Mutating a nanobody against austinoid biosynthesis cluster protein S

The target was austinoid biosynthesis cluster protein S from Aspergillus, possibly just one domain of it. The site was mostly helical, with some strand and loop alongside, and mixed charged side chains with hydrophobic ones. All structures and outcomes here came from a prediction model, so real binding may differ.

Target sequence: MSIRERLLATVSRYIAAYNEFDPSAMKTVRTVSCLTHGIAPTCKFTQSVEEHTKHMMLSRGVFRSVNASIVDDGTTVVDEGSRKVVVKVKLRCETIVGPYENEAMFIMAMDEEGTLVDGIFQFLDTACFRQFQGRLEEAHVSRD

Starting nanobody: EVQLVESGGGLVQAGGSLRLSCVASGITRRLLFMAWYRQPPGNERDWVATILLDKTAYADSVKGRFTVSRDNAKNTLYLQMNSLEPEDTATYYCWDMLSFIWGQGTLVTVSS

This is the structural model for those sequences.
């Protein structure tokens, strides 16, 4: 298996685990030191595996299902030298306030063997995300 | 404009307790998606606890000792810290997950 094929297989396993929406699955595809970064200027964050895992469990109170898919539109980049893959991901979620969709660019760095994700940088549509947050806030205020 | 102000830090002996407060101003919404982080001296900021709607989660290092809660009538997030250890020494920050705003921090020093 070429380095390129190995890196793409690792991305595919990550997306499959993401869609299981289960912390145990997500631990199998990442190194223990993996960091997840939000890099959009108005939505910056950094999460360890522990924080991301715990937040995924909490998010089940909001998200009923998660479907992430790679967008095949010619924007995928594989850099074998740095073991990085750039993919566009479409997110489709069912939530307690109805459907939520977003798109993001993921920059994914792999470990030395190219078989585990060692870093993720996400840039998502922050206007879409802010509108969704507003729907959550409005629904919760309305309950009282 | 959202502002977060932490308070309640100080010097405490190991085994002691402190309650931190984080008062939010400039908002009328409930504090539904909030977190506590801490930055030990010379280290990076570490996650401590999160409250999301009616659910809470804690870093393993503080679980069972720390409790996060909120009082929406006072626009205040709390962190109750019990059985404090010297390793808990840090500047503690509250963070609003919806606005991505940080407070300025409150220092907790735990002496042995």
């Amino acid at each position: 298996m070429s380095i390129r094929e190995r890196l793409l297989a690792t991305v595919s396993r990550y997306i499959a685990a993401y869609n299981e929406f289960d912390p145990s699955a997500m631990k199998t595809v990442r190194t223990v030191s993996c960091l997840t970064h939000g890099i959009a200027p108005t939505c910056k964050f950094t999460q360890s595996v522990e924080e991301h895992t715990k937040h995924m469990m909490l998010s089940r109170g909001v998200f009923r299902s998660v479907n992430a898919s790679i967008v095949d539109d010619g924007t995928t980049v594989v850099d074998e030298g740095s073991r990085k893959v750039v993919v566009k991901v479409k997110l489709r979620c069912e939530t307690i306030v109805g459907p939520y969709e977003n798109e993001a660019m993921f920059i994914m760095a792999m470990d030395e063997e190219g078989t585990l994700v060692d870093g993720i940088f996400q840039f998502l549509d922050t206007a879409c995300f802010r509108q969704f947050q507003g729907r959550l806030e409005e629904a919760h205020v309305s309950r009282d | 404009e959202v502002q977060l102000v932490e308070s309640g830090g100080g010097l405490v002996q190991a085994g002691g307790s402190l309650r931190l407060s984080c008062v939010a101003s400039g908002i009328t919404r409930r504090l539904l998606f909030m977190a506590w982080y801490r930055q030990p001296p010379g280290n990076e900021r570490d996650w401590v606890a999160t409250i999301l709607l009616d659910k809470t989660a804690y870093a393993d290092s503080v679980k069972g000792r720390f409790t996060v809660s909120r009082d929406n009538a006072k626009n205040t997030l709390y962190l109750q810290m019990n059985s404090l250890e010297p390793e808990d020494t840090a500047t503690y920050y509250c963070w609003d997950m919806l606005s991505f705003i940080w407070g300025q921090g409150t220092l907790v020093t735990v002496s042995s």

Numbering runs sequentially along each chain, without an antibody scheme. At the start, the nanobody's CDR1 lay against target Leu136, Glu137, His140 and Asp144, and its CDR2 gathered around target Leu58. CDR3 reached from target Cys43 and Phe45 to Phe129, Arg130 and Gln133, while framework residues met target Glu50, Glu51, Lys54 and His55. Each step mutated the baseline, meaning the best design up to then.

The first step, Ala57→Thr in CDR2, reduced predicted binding. The alanine had rested against target Leu58, and with threonine the model could not place the nanobody reliably. A branched, partly polar side chain may fit poorly where a methyl group sufficed.

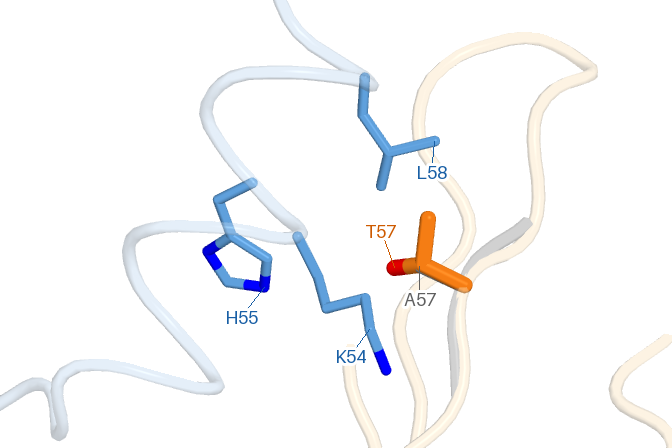
Ala57→Thr laid onto the earlier pose near target Lys54, His55 and Leu58, with the old side chain gray, the new one orange and target residues blue. Throughout, dashed lines are the polar contacts of just the one model drawn; some don't hold up in repeat predictions, and the text doesn't count them.

Arg30→Thr and Phe33→Leu, both in CDR1, together cut predicted binding sharply. The arginine had formed a salt bridge with target Asp144, and the phenylalanine had leaned on target Leu136. No dependable pose emerged. The pair removed both a charge and an aromatic ring, so neither loss could be blamed alone.

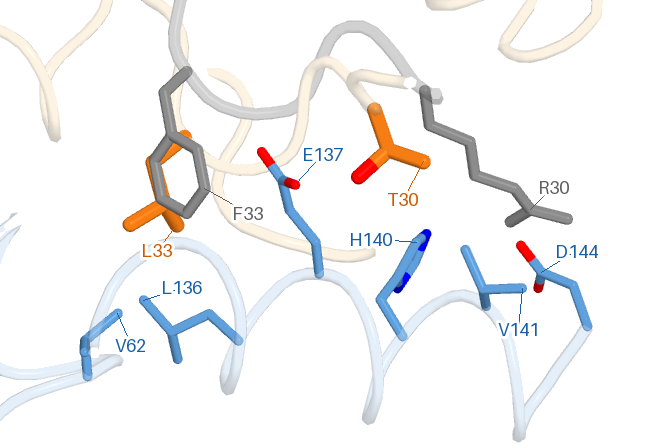
Arg30→Thr and Phe33→Leu, with target Leu136, Glu137, His140 and Asp144.

Leu98→Trp in CDR3 improved predicted binding. Leucine had touched target Gln133 and Glu137 and made a backbone hydrogen bond to target Arg130. Tryptophan kept all of this and added a backbone hydrogen bond to Gln133, its broad ring perhaps seating the loop better on the helix. Elsewhere, nanobody Asp54 gained a salt bridge to target Arg143, while nanobody Arg29 lost one to target Glu137. Trp98 joined the baseline.

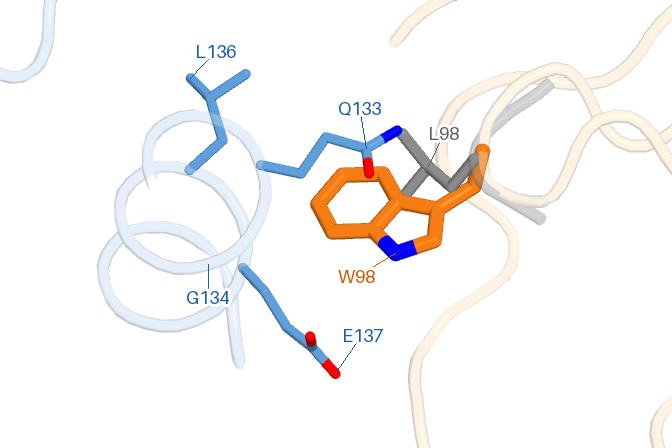
Leu98→Trp, with target Gln133, Gly134, Leu136 and Glu137.

With Phe100→Leu, also in CDR3, predicted binding fell steeply. The ring had nestled among target Thr42, Cys43, Lys44, Phe45 and Phe129, and the leucine variant had no trustworthy placement. Leucine is hydrophobic too, so this patch probably needed the size or flat face of an aromatic.

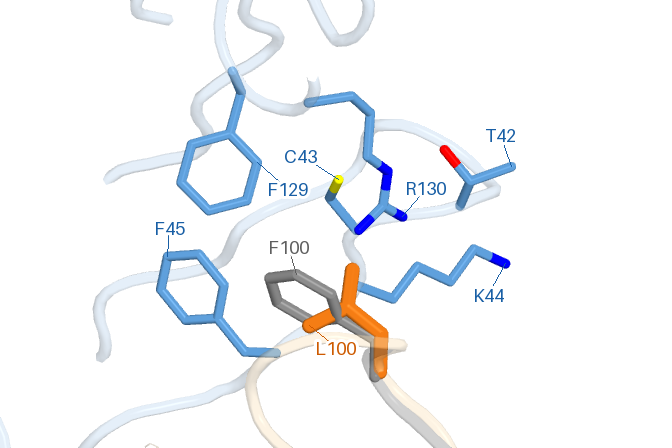
Phe100→Leu laid onto the earlier pose, with target Cys43, Lys44, Phe45 and Phe129.

Lys55→Arg in CDR2 raised predicted binding and was carried forward. Lysine had only grazed target Leu58, whereas arginine lay against both Leu58 and Gly61. The charge was the same, so the extra surface contact was a plausible cause. The gain came even though nanobody Asp54 lost its new salt bridge.

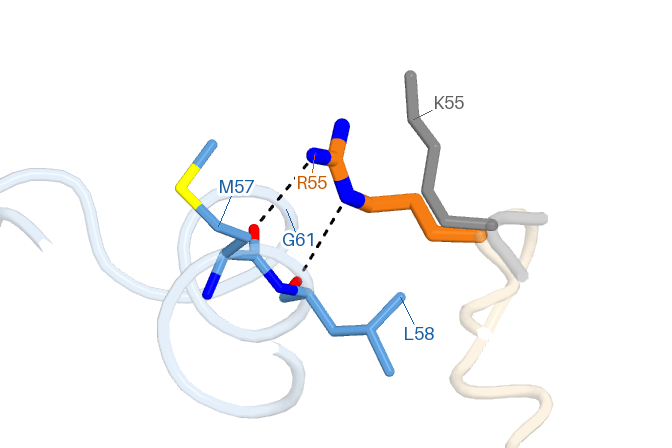
Lys55→Arg, with target Met57, Leu58 and Gly61.

Pairing Leu32→Asn in CDR1 with Trp98→Asn in CDR3 greatly reduced predicted binding. The leucine had covered target Glu137 and His140, and the tryptophan target Gln133, Gly134 and Glu137. The variant's position was uncertain. Two small polar side chains probably left too little hydrophobic surface on this helix, though their separate effects were unknown.

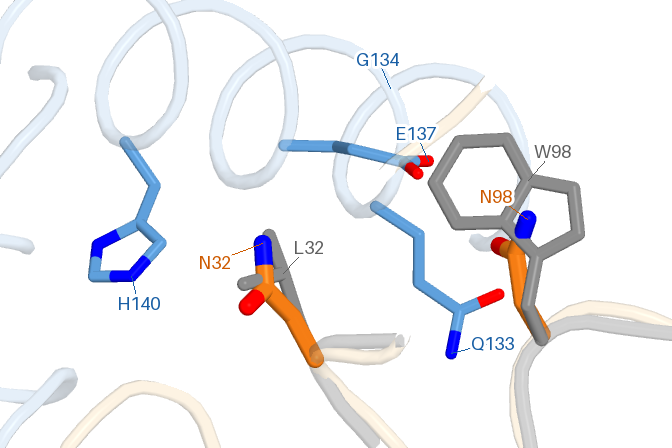
Trp98→Asn and Leu32→Asn, with target Gln133, Gly134, Glu137 and His140.

Ala57→Pro brought a large drop in predicted binding. As with threonine, the alanine's contact with target Leu58 gave way to an unreliable pose. Both replacements add bulk near the backbone, and proline also removes a backbone NH, which may have disturbed the local structure.

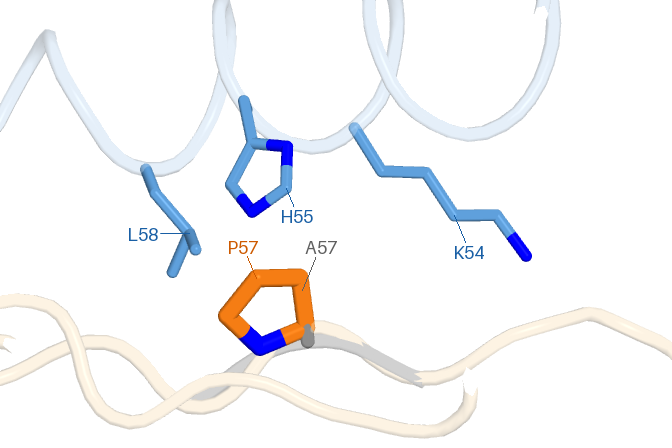
Ala57→Pro laid onto the earlier pose, with target Lys54, His55 and Leu58.

After Arg55→Pro, predicted binding was much reduced. The arginine had reached target Leu58 and Gly61, and the model found no convincing arrangement for the proline variant. Lysine had been tolerated with hardly any contact, so a constrained CDR2 backbone seemed a likelier cause than lost contact alone.

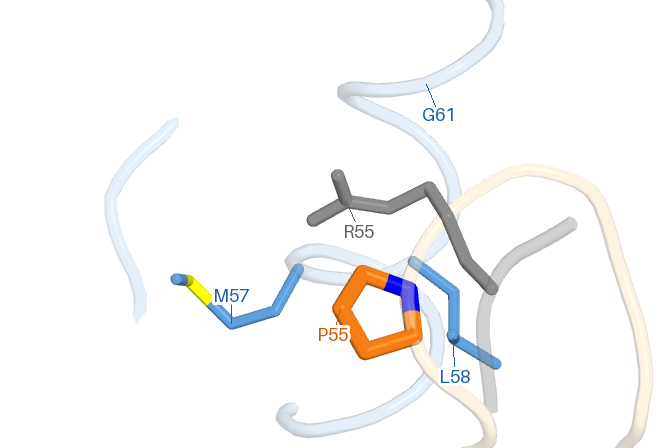
Arg55→Pro laid onto the earlier pose, with target Met57, Leu58 and Gly61.

Met97→Arg in CDR3 improved predicted binding and entered the baseline. Methionine had brushed target Gln133, while arginine also reached Phe45, Gln47 and His55, all faintly. Nanobody Phe33 gained contact with target His55 and nanobody Trp98 with target Leu136, but nanobody Thr50 lost its hydrogen bond to His55. These mixed changes did not clearly explain the gain.

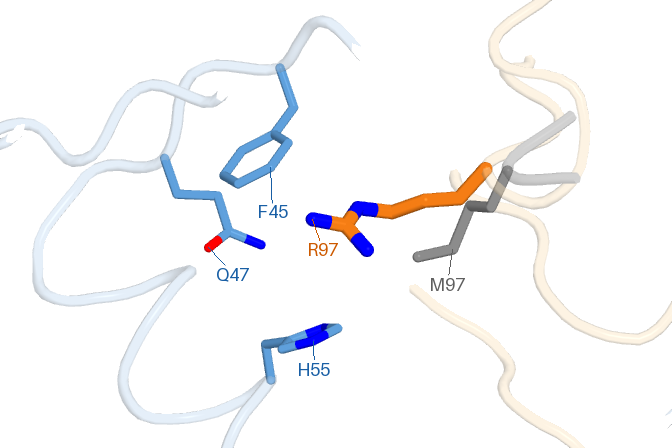
Met97→Arg, with target Phe45, Gln47 and His55.

The reversal Arg55→Lys left predicted binding essentially unchanged. Contact with target Leu58 and Gly61 shrank back to a light touch on Leu58. Arginine's earlier advantage was therefore not a fixed one, and may have mattered less once nanobody Arg97 was present. The baseline kept Arg55.

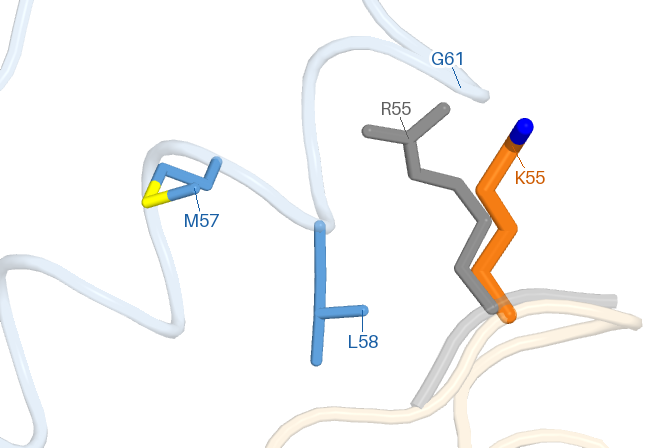
Arg55→Lys, with target Met57, Leu58 and Gly61.

Ala59→Ser in CDR2 made no real difference to predicted binding. Both residues only skimmed target Glu50 and Lys54, and the added hydroxyl found no hydrogen bond partner on the target. Alanine stayed.

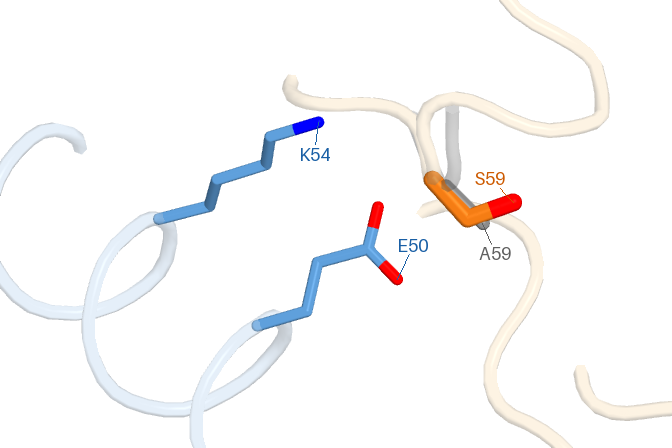
Ala59→Ser, with target Glu50 and Lys54.

Leu53→Pro in CDR2 with Arg97→Tyr in CDR3 lowered predicted binding heavily. The nanobody adopted a different pose. Leucine had touched target Val62 and His140, but proline met Ala139. Tyrosine left arginine's faint contacts behind to lie against target Val62 and hydrogen bond to the backbone of target Leu58. These contacts belonged to a poorer arrangement, which either mutation could have caused.

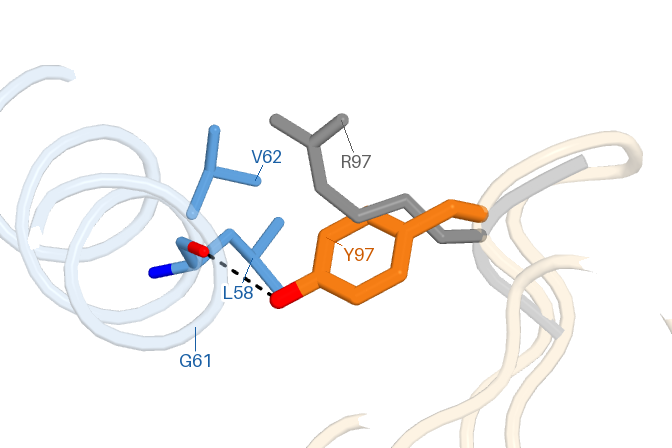
Arg97→Tyr, with the old binder laid onto the new pose beside target Leu58, Gly61 and Val62.

For Leu52→Tyr in CDR2 plus Trp98→Leu, predicted binding held about level. Tyrosine extended leucine's contacts with target Leu58 and Val62 to His55 and Ser59. At nanobody position 98, leucine kept the backbone bond to target Arg130 and contact with Gln133, but lost hydrogen bonds to Gln133 and Glu137 and contact with Leu136. A gain may have offset a loss, though this step could not separate them. Neither mutation was kept.

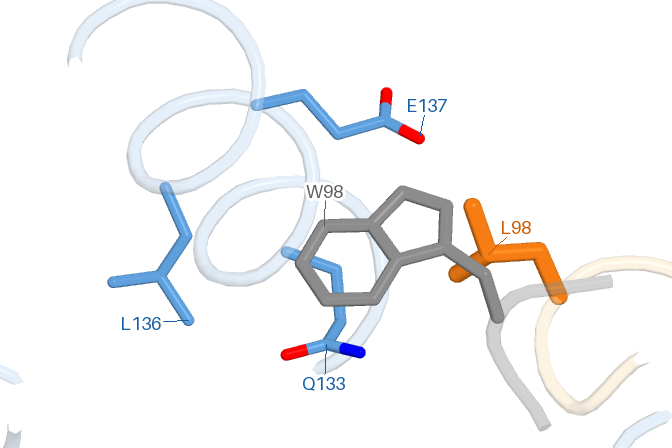
Trp98→Leu, with target Gln133, Leu136 and Glu137.

Arg30→Gln in CDR1 had little effect on predicted binding. By now the arginine lay against target Val141, without its original salt bridge. Glutamine instead hydrogen bonded to target Asp144 and the backbone of target His140. A positive charge appeared dispensable here, and the baseline stood.

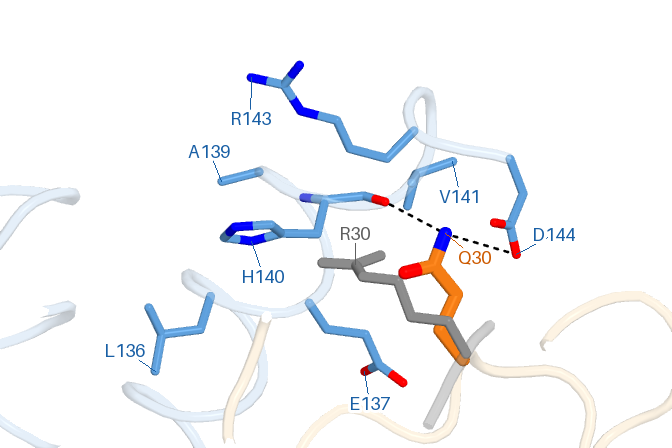
Arg30→Gln, with target His140, Val141 and Asp144.

Thr56→Ile in CDR2 together with Trp98→Phe improved predicted binding, and both were kept. Isoleucine, like threonine, scarcely reached target Leu58. Phenylalanine retained the backbone bond to target Arg130 and contact with Gln133, giving up tryptophan's other interactions. Meanwhile nanobody Arg30 formed a salt bridge with target Glu137, nanobody Phe33 moved from target His55 to Leu136, and nanobody Asp54 hydrogen bonded to target His140. The smaller ring may have let its neighbors settle, but neither mutation could be credited alone.

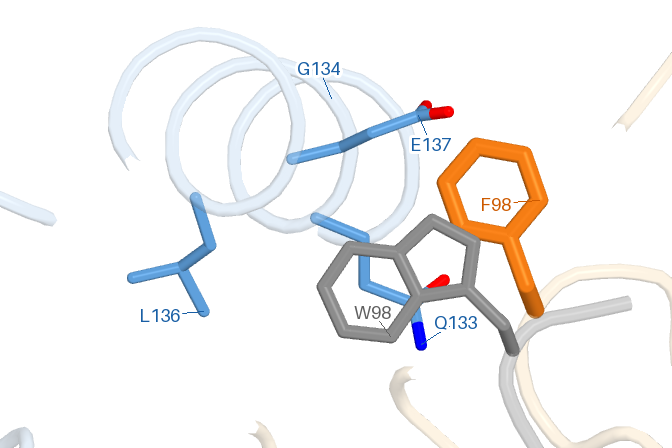
Trp98→Phe, with target Gln133, Gly134, Leu136 and Glu137.

That design was the best overall, with a confidently modelled interface and predicted binding greatly improved over the start. Its net mutations were Lys55→Arg, Thr56→Ile, Met97→Arg and Leu98→Phe.

Final nanobody: EVQLVESGGGLVQAGGSLRLSCVASGITRRLLFMAWYRQPPGNERDWVATILLDRIAYADSVKGRFTVSRDNAKNTLYLQMNSLEPEDTATYYCWDRFSFIWGQGTLVTVSS

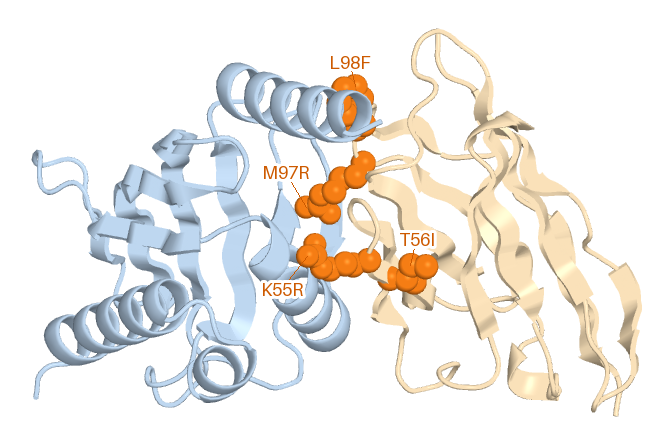
The whole final complex, with the target pale blue, the nanobody pale orange and side chains that differ from the start as orange spheres.

For this target, the predictions favor an aromatic at nanobody position 100, facing target Cys43, Lys44, Phe45 and Phe129, with nanobody Trp95 also against Phe45. Position 98 suits a hydrophobic residue, preferably aromatic, over target Gln133, with a backbone bond to target Arg130. Nanobody Leu32, Phe33 and Leu53 cover the helix from target Gln133 to His140, although they were mutated only in pairs. Around target Leu58, the model prefers a small alanine at nanobody position 57 and accepts arginine or lysine at 55. Arginine is favored at 97, while 30 and 59 allow some polar substitution.

The framework's modelled contacts, never tested by mutation, also look worth preserving: nanobody Tyr37 and Trp47 on target Glu51, and nanobody Asp60 paired with target Lys54. The predictions argue against proline in CDR2, extra bulk at nanobody position 57, an aliphatic leucine at 100, and small polar residues at 32 and 98 together.